Engineer: What is the target?

Analyst: A DUF7673 domain-containing protein from an unclassified Phenylobacterium, possibly just one domain of it.

Engineer: The target sequence is: MDEETKIALARLVALASEDTSGSRVAANFLLAWWNAAELGGFDPTEMWLLDELAVRDLLQVASFIGRNNVYPDALIGREAILGLIARWRGRVTAD

The starting nanobody is: QVQLVESGGGLVQPGRSLRLSCAASGYTLSDYVNAWYRQAPGKQRELVASINIFGITNYADSVKGRFTISRDNGKNTVYLQMNSLKPEDTAVYYCNVPNYSYWGQGTQVTVSS

The predicted pose of the binder on its target:
């Protein structure tokens, strides 16, 4: 993972930990990357709720996902993912 | 090829300290979560500590305040500083990267009077 992508991911994770509409969009993206089948897919039109920097960060990370078969818990840790689930989903089925 | 080599284990008295090291070759530790696990005889392997690509750490409740995970990116090495050791910390300690199925051979830590 190059430094530009790492910074983009860090900003998305920070945004997802806030309580705005943009925060919900960032969380939806991250959780879909981890487990879309259980947590829901990502609706691309939700990017309309993001400012330009957040859109660029999301697209940078999406480019990485398309080229690398790695899940986000291997990068940011399972506790960070579980925290986003608790904040934005309320219920999780473990598989 | 990926290799993980743990070191720093030993026999120590309760209340003493040890520092474990995990040297990696064949990949860059700072690109992934790095974790320490331990397994006592007859028990399941359990997560002890982890550090993510941003340096954010997480600890099992049983070791919080006593153990510290750290990483030296220049040496491609992750450490576990274990203070105030207790007999219940006796186990084989392993380092691992969750996205890989590679485990080292482990290092034995024995805490006994």
């Amino acid at each position: 993972m190059d430094e530009e992508t790492k910074i983009a991911l860090a900003r998305l994770v920070a945004l997802a930990s806030e309580d705005t509409s943009g925060s919900r969009v960032a969380a939806n993206f991250l959780l879909a990357w981890w487990n879309a089948a259980e947590l829901g897919g990502f609706d691309p039109t939700e990017m309309w709720l993001l400012d330009e920097l957040a859109v660029r960060d999301l697209l940078q990370v999406a480019s990485f996902i398309g080229r690398n078969n790695v899940y986000p818990d291997a990068l940011i840790g399972r506790e960070a993912i579980l925290g986003l689930i608790a904040r934005w989903r309320g219920r999780v089925t473990a598989d | 090829q990926v290799q993980l080599v743990e070191s720093g284990g030993g026999l120590v008295q309760p209340g003493r300290s040890l520092r474990l090291s995990c040297a990696a070759s064949g990949y860059t530790l700072s690109d992934y979560v790095n974790a320490w696990y331990r397994q006592a005889p007859g028990k399941q392997r359990e997560l002890v500590a982890s550090i993510n690509i941003f340096g954010i750490t997480n600890y099992a409740d049983s070791v919080k305040g006593r153990f510290t995970i750290s990483r030296d990116n220049g040496k491609n090495t992750v450490y576990l500083q274990m203070n105030s050791l207790k007999p219940e910390d006796t186990a084989v300690y392993y380092c691992n990267v969750p996205n890989y199925s590679y485990w080292g051979q482990g290092t034995q830590v024995t805490v006994s009077s």

Where is the site?

Analyst: It is mostly helical, comprising target K6, L9, A10, V13 and the stretch from D73 to E79, with G77 and M1 in loops. Numbering is sequential along each chain, not by an antibody scheme. All structures and binding effects here are model predictions, so experiments could show something different.

Engineer: Take V33Y, in the binder's CDR1. The valine lies against target A74 and L75, with a backbone hydrogen bond to A74.

Analyst: Predicted binding is about the same. Tyrosine keeps the backbone bond, trades L75 for G77 and hydrogen-bonds to target E79, with no net benefit. The starting design remains the reference, the best so far.

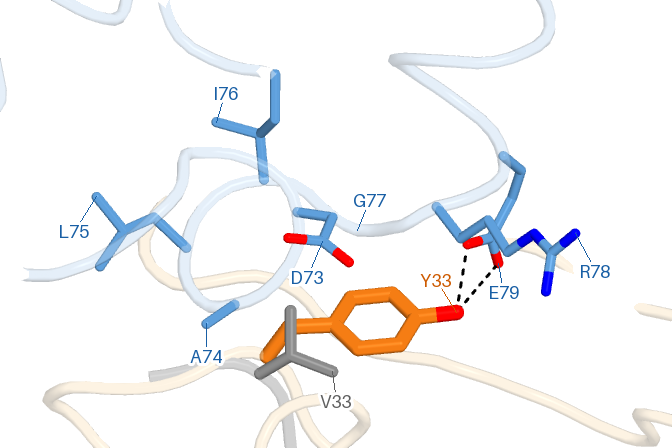
V33Y near target A74, G77 and E79, with the old side chain gray, the new one orange and target residues blue. Here and below, any dashes link polar atoms that lie close in one sampled model; the description keeps to bonds found in a majority of the models.

Engineer: What about D31Y with N58D? Binder D31 grazes target M1 and L75, while N58, in CDR2, rests against target E79.

Analyst: Computed binding goes down. The variant has no reliable docked position, so its contacts cannot be read. Aspartate might repel E79, but either substitution could be responsible.

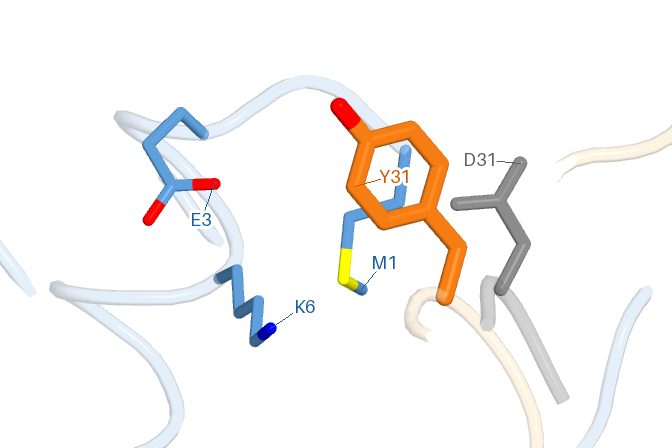
D31Y with target M1, E3 and K6.

Engineer: And S30G with Y32N, both in CDR1? S30 brushes target K6, and Y32 lightly meets target V70, A74 and L75.

Analyst: This scores below the reference, and its placement is uncertain too. Glycine may loosen the loop, or asparagine may suit those nonpolar neighbours poorly.

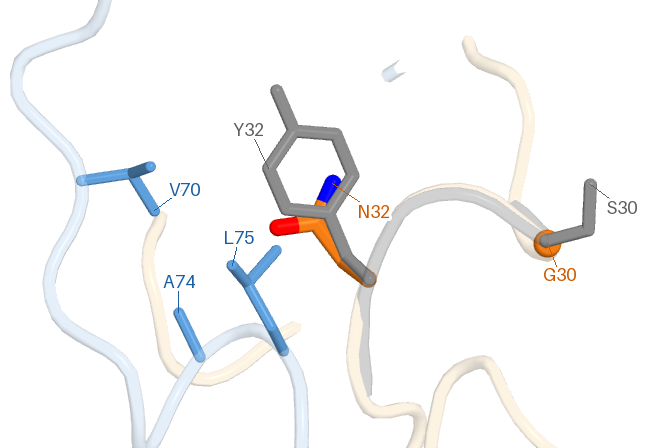
Y32N and S30G with target V70, A74 and L75.

Engineer: Suppose V33Y comes with N99D. V33 touches target A74 and L75, and N99, in CDR3, sits against target V70 and A74.

Analyst: The pair is predicted to bind more tightly and becomes the reference. Y33 and binder S50 both hydrogen-bond to target E79. Since V33Y alone is neutral, N99D seems to make the difference alongside it. Yet D99 has no stable contact here, so its contribution is unexplained.

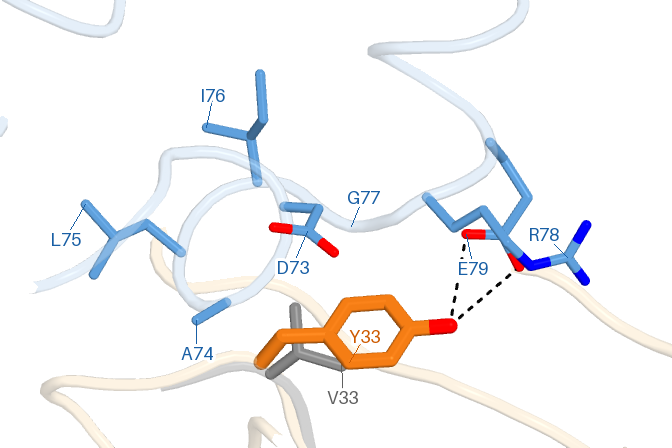
V33Y with target A74, G77 and E79.

Engineer: How does S30L fare? In this reference, the backbone of S30 hydrogen-bonds to target K6.

Analyst: It is predicted to be neutral and is not kept. Leucine only skims K6, while binder D99 now meets target A74. That bond to K6 may be dispensable.

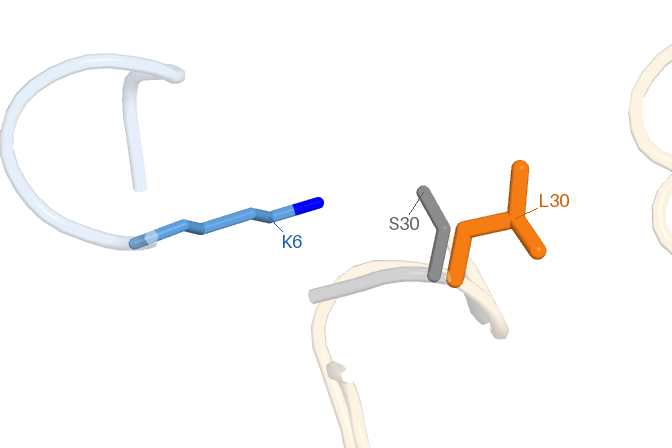
S30L beside target K6.

Engineer: Consider N58H with P98G. N58 leans on target E79, and P98, in CDR3, on target A74.

Analyst: Computed binding goes up, and both substitutions join the reference. H58 stays against E79, while G98 has little contact with A74. Histidine may complement the acid better, or glycine may let CDR3 settle differently; this variant cannot separate the two.

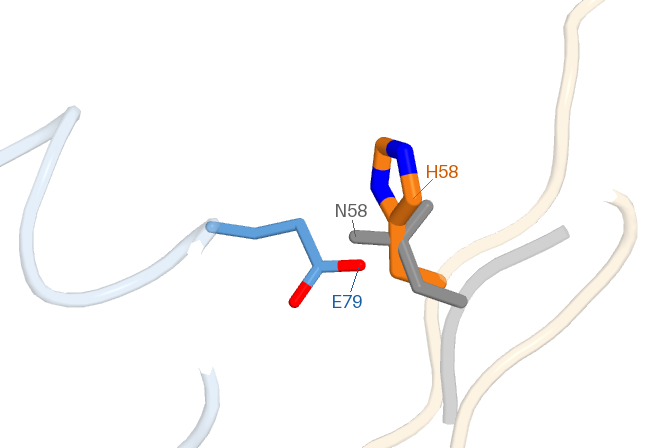
N58H beside target E79.

Engineer: What of Y33F with I53T? Y33 touches target A74, G77 and E79, hydrogen-bonding to E79. I53, in CDR2, lies against target L75, their backbones bonded.

Analyst: Predicted binding is much weaker. T53 keeps its backbone bond and adds target M1, but F33 lacks the hydroxyl that bonds to E79. Binder S50 and H58 also lose E79, and binder N52 loses its bond to target I76, though D99 gains one to the backbone of target R78. The hydroxyl plausibly organizes this network, but threonine may share the blame.

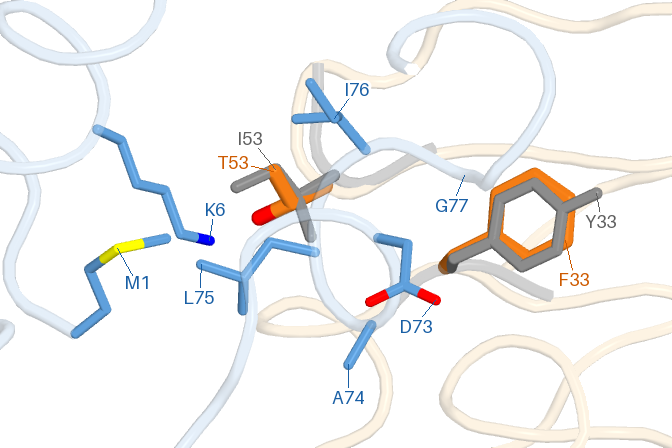
Y33F and I53T with target M1, A74, L75, I76 and G77.

Engineer: And Y32W with I53V? Y32 is at the fringe of target V70, A74 and L75, and I53 sits against L75.

Analyst: Computed binding hardly moves, so the reference stands. Tryptophan presses more fully against that patch. Valine keeps L75 and the backbone bond while adding target M1 and K6. More contact need not mean a better prediction.

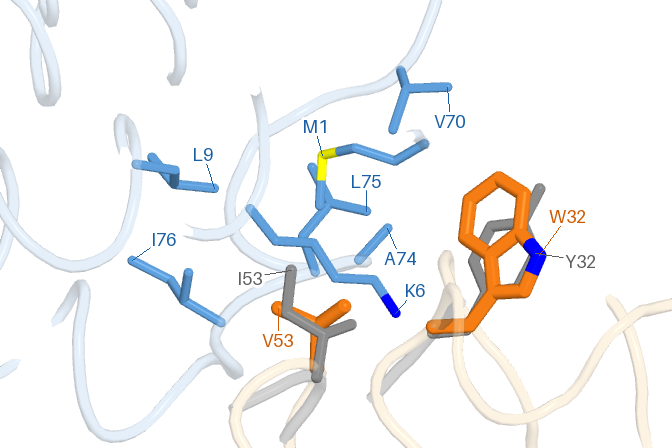
I53V and Y32W with target M1, K6, V70, A74 and L75.

Engineer: What does Y32M do, replacing that same lightly engaged tyrosine?

Analyst: It is predicted to be beneficial and is carried forward. Methionine itself only brushes target A74 and L75. However, binder D99 now reaches target R78, forming a salt bridge in the new reference despite the nearby negative charge of target D73. A slimmer, flexible side chain may give CDR3 room to approach.

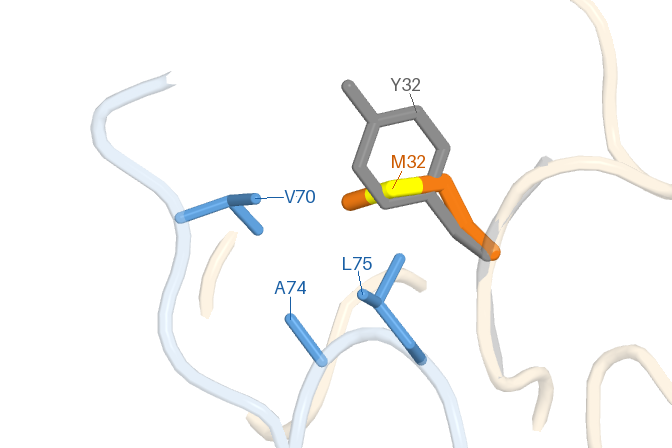
Y32M with target V70, A74 and L75.

Engineer: Take Y33N with D99L. Y33 spans target A74, L75, G77 and E79, and D99 sits by target D73, paired with R78.

Analyst: The variant scores far below the reference. N33 retains the backbone bond to A74 and contact with G77, but no longer reaches E79, and S50 loses its bond there too. L99 touches only D73. Losing polar links to both E79 and R78 is the likely cause.

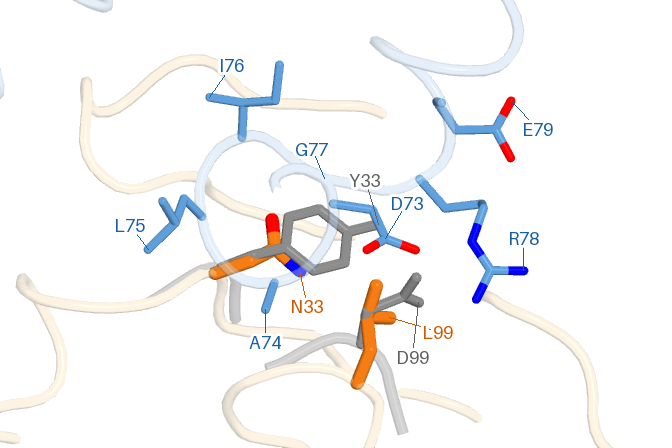
Y33N and D99L with target D73, A74, G77, R78 and E79.

Engineer: How about D31L with D99N? D31 lightly contacts target M1, K6 and L75, and D99 has its salt bridge to R78.

Analyst: Computed binding goes down sharply. L31 loses K6, and N99 hydrogen-bonds to D73 but leaves R78. Each substitution removes an acid near a positive target residue, so either could matter.

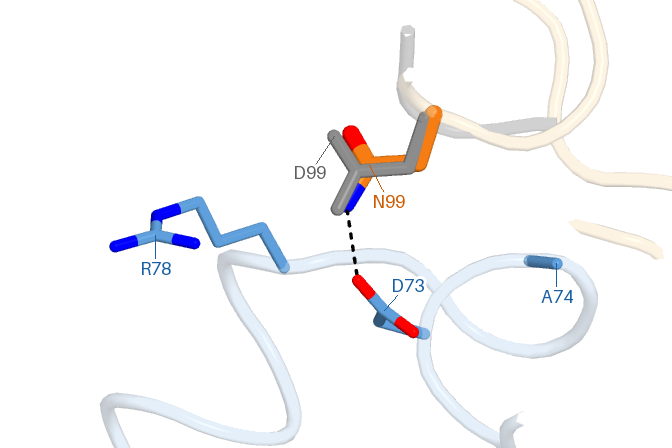
D99N with target D73, A74 and R78.

Engineer: And N52Y with H58N, in CDR2? N52 nestles against target I76 and hydrogen-bonds to its backbone, while H58 meets E79.

Analyst: That is predicted to be strongly deleterious, with no dependable binding geometry. Earlier designs dock with N58, which casts suspicion on tyrosine being too bulky to replace N52. That remains an inference from a paired change.

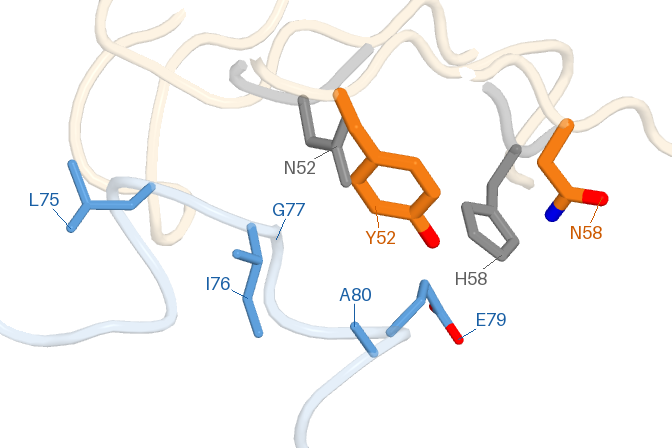
N52Y and H58N with target L75, I76, G77 and E79.

Engineer: What about D31Y with D99Q, replacing the aspartates near target K6 and R78?

Analyst: It is predicted to bind far more weakly. Y31 only grazes target M1 and L75, and Q99 touches D73 without R78. Glutamine is polar but uncharged, so it probably cannot substitute for the ion pair, though Y31 may also contribute.

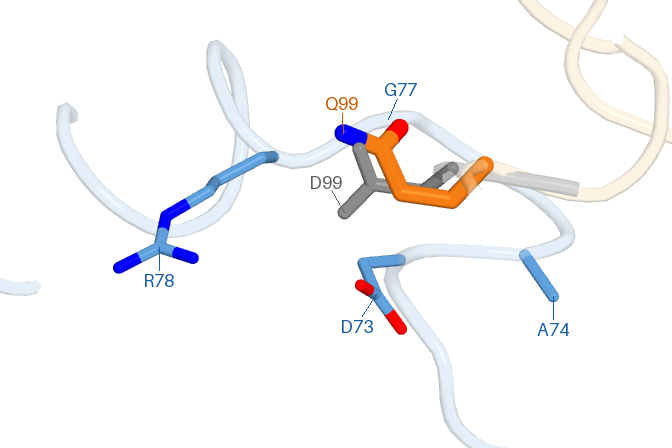
D99Q with target D73, A74, G77 and R78.

Engineer: Suppose D99S is made alone, at the aspartate lying by target D73 and R78.

Analyst: Predicted binding is weaker. Serine hydrogen-bonds to D73 and removes the like-charge pairing, but loses R78. Attraction to the arginine apparently outweighs repulsion from D73.

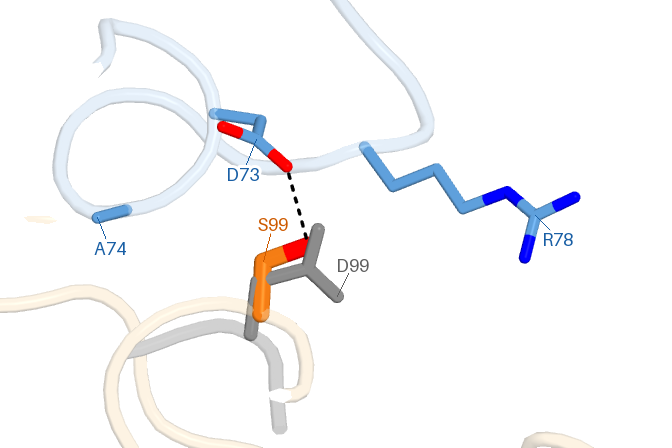
D99S with target D73, A74 and R78.

Engineer: And M32Y with H58D? M32 skims target A74 and L75, and H58 rests against target E79.

Analyst: This scores well below the reference, a large drop. Y32 makes only glancing contacts, D58 has no lasting ones, and Y33 loses E79 along with its packing against A74. Binder I53 gains target M1. Reversing Y32M probably costs something, and an acid beside E79 may add repulsion. Both variants carrying D58 fare poorly, though neither isolates it.

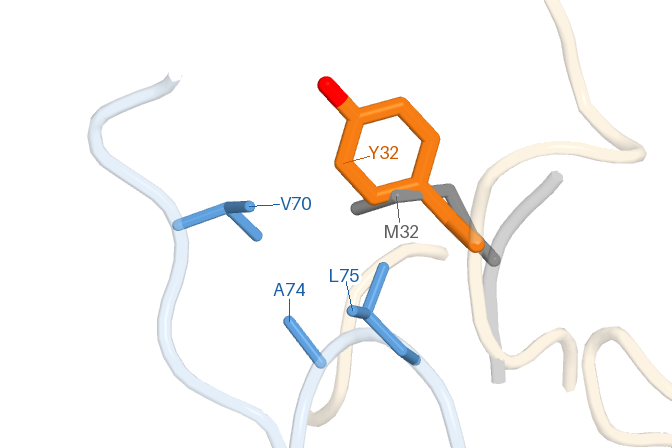
M32Y with target V70, A74 and L75.

Engineer: What does D99N do by itself, in place of the salt bridge to target R78?

Analyst: Computed binding goes down steeply. N99 hydrogen-bonds to D73 but gives up R78, and Y33 slips off target L75. Asparagine is nearly the same shape as aspartate, so charge is the likely requirement. This substitution could account for the drop with D31L too. The contacts do not explain why serine costs less.

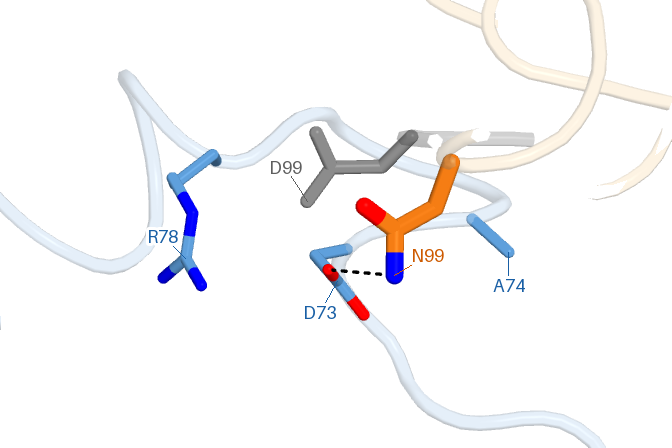
D99N with target D73, A74 and R78.

Engineer: Consider L29V in CDR1 with S101M in CDR3. Neither original residue has a persistent target contact.

Analyst: The variant is predicted to bind more tightly and becomes the reference. V29 still stays clear of the target, and M101 just brushes A74. Those contacts hardly explain the gain, and an effect on loop shape is only a guess.

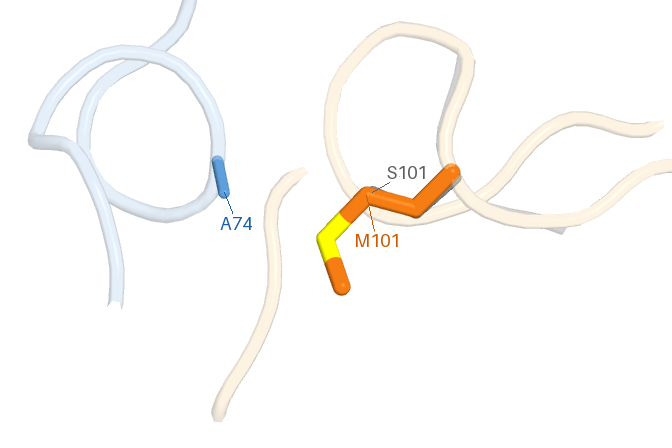
S101M beside target A74.

Engineer: Which design is best overall?

Analyst: That one, carrying L29V, Y32M, V33Y, N58H, P98G, N99D and S101M. Its predicted binding is far stronger than the starting design's, and its interface is modelled with confidence.

Its sequence is: QVQLVESGGGLVQPGRSLRLSCAASGYTVSDMYNAWYRQAPGKQRELVASINIFGITHYADSVKGRFTISRDNGKNTVYLQMNSLKPEDTAVYYCNVGDYMYWGQGTQVTVSS

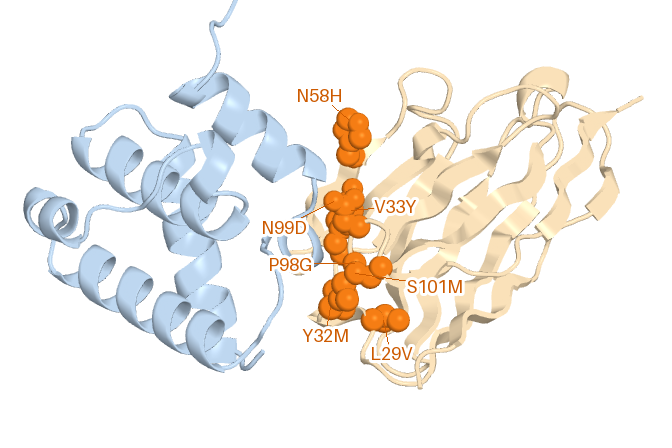
The whole final complex, with the target pale blue, the binder pale orange and side chains that differ from the start as orange spheres.

Engineer: So what does this target want from a binder?

Analyst: The predictions favor backbone pairing from binder positions 33 and 53 to target A74 and L75, with a compact polar side chain, N52, bonding to the backbone of I76. The aromatic F54, never varied, covers target L9, A10 and I76.

Around that core, they favor partners for the target's charges. Target E79 takes hydrogen bonds from binder Y33 and S50, with H58 alongside. Target R78 pairs with an acid at binder 99, the best-supported requirement, and flexible methionine at 32 seems to help that pair form. Target K6 forms a salt bridge with binder D31, whose contribution is never isolated.

Above all, the predictions argue against neutralizing D99 once it pairs with R78. On the less certain evidence of paired substitutions, they also disfavor losing the tyrosine at 33, adding bulk at 52 or placing an acid at 58.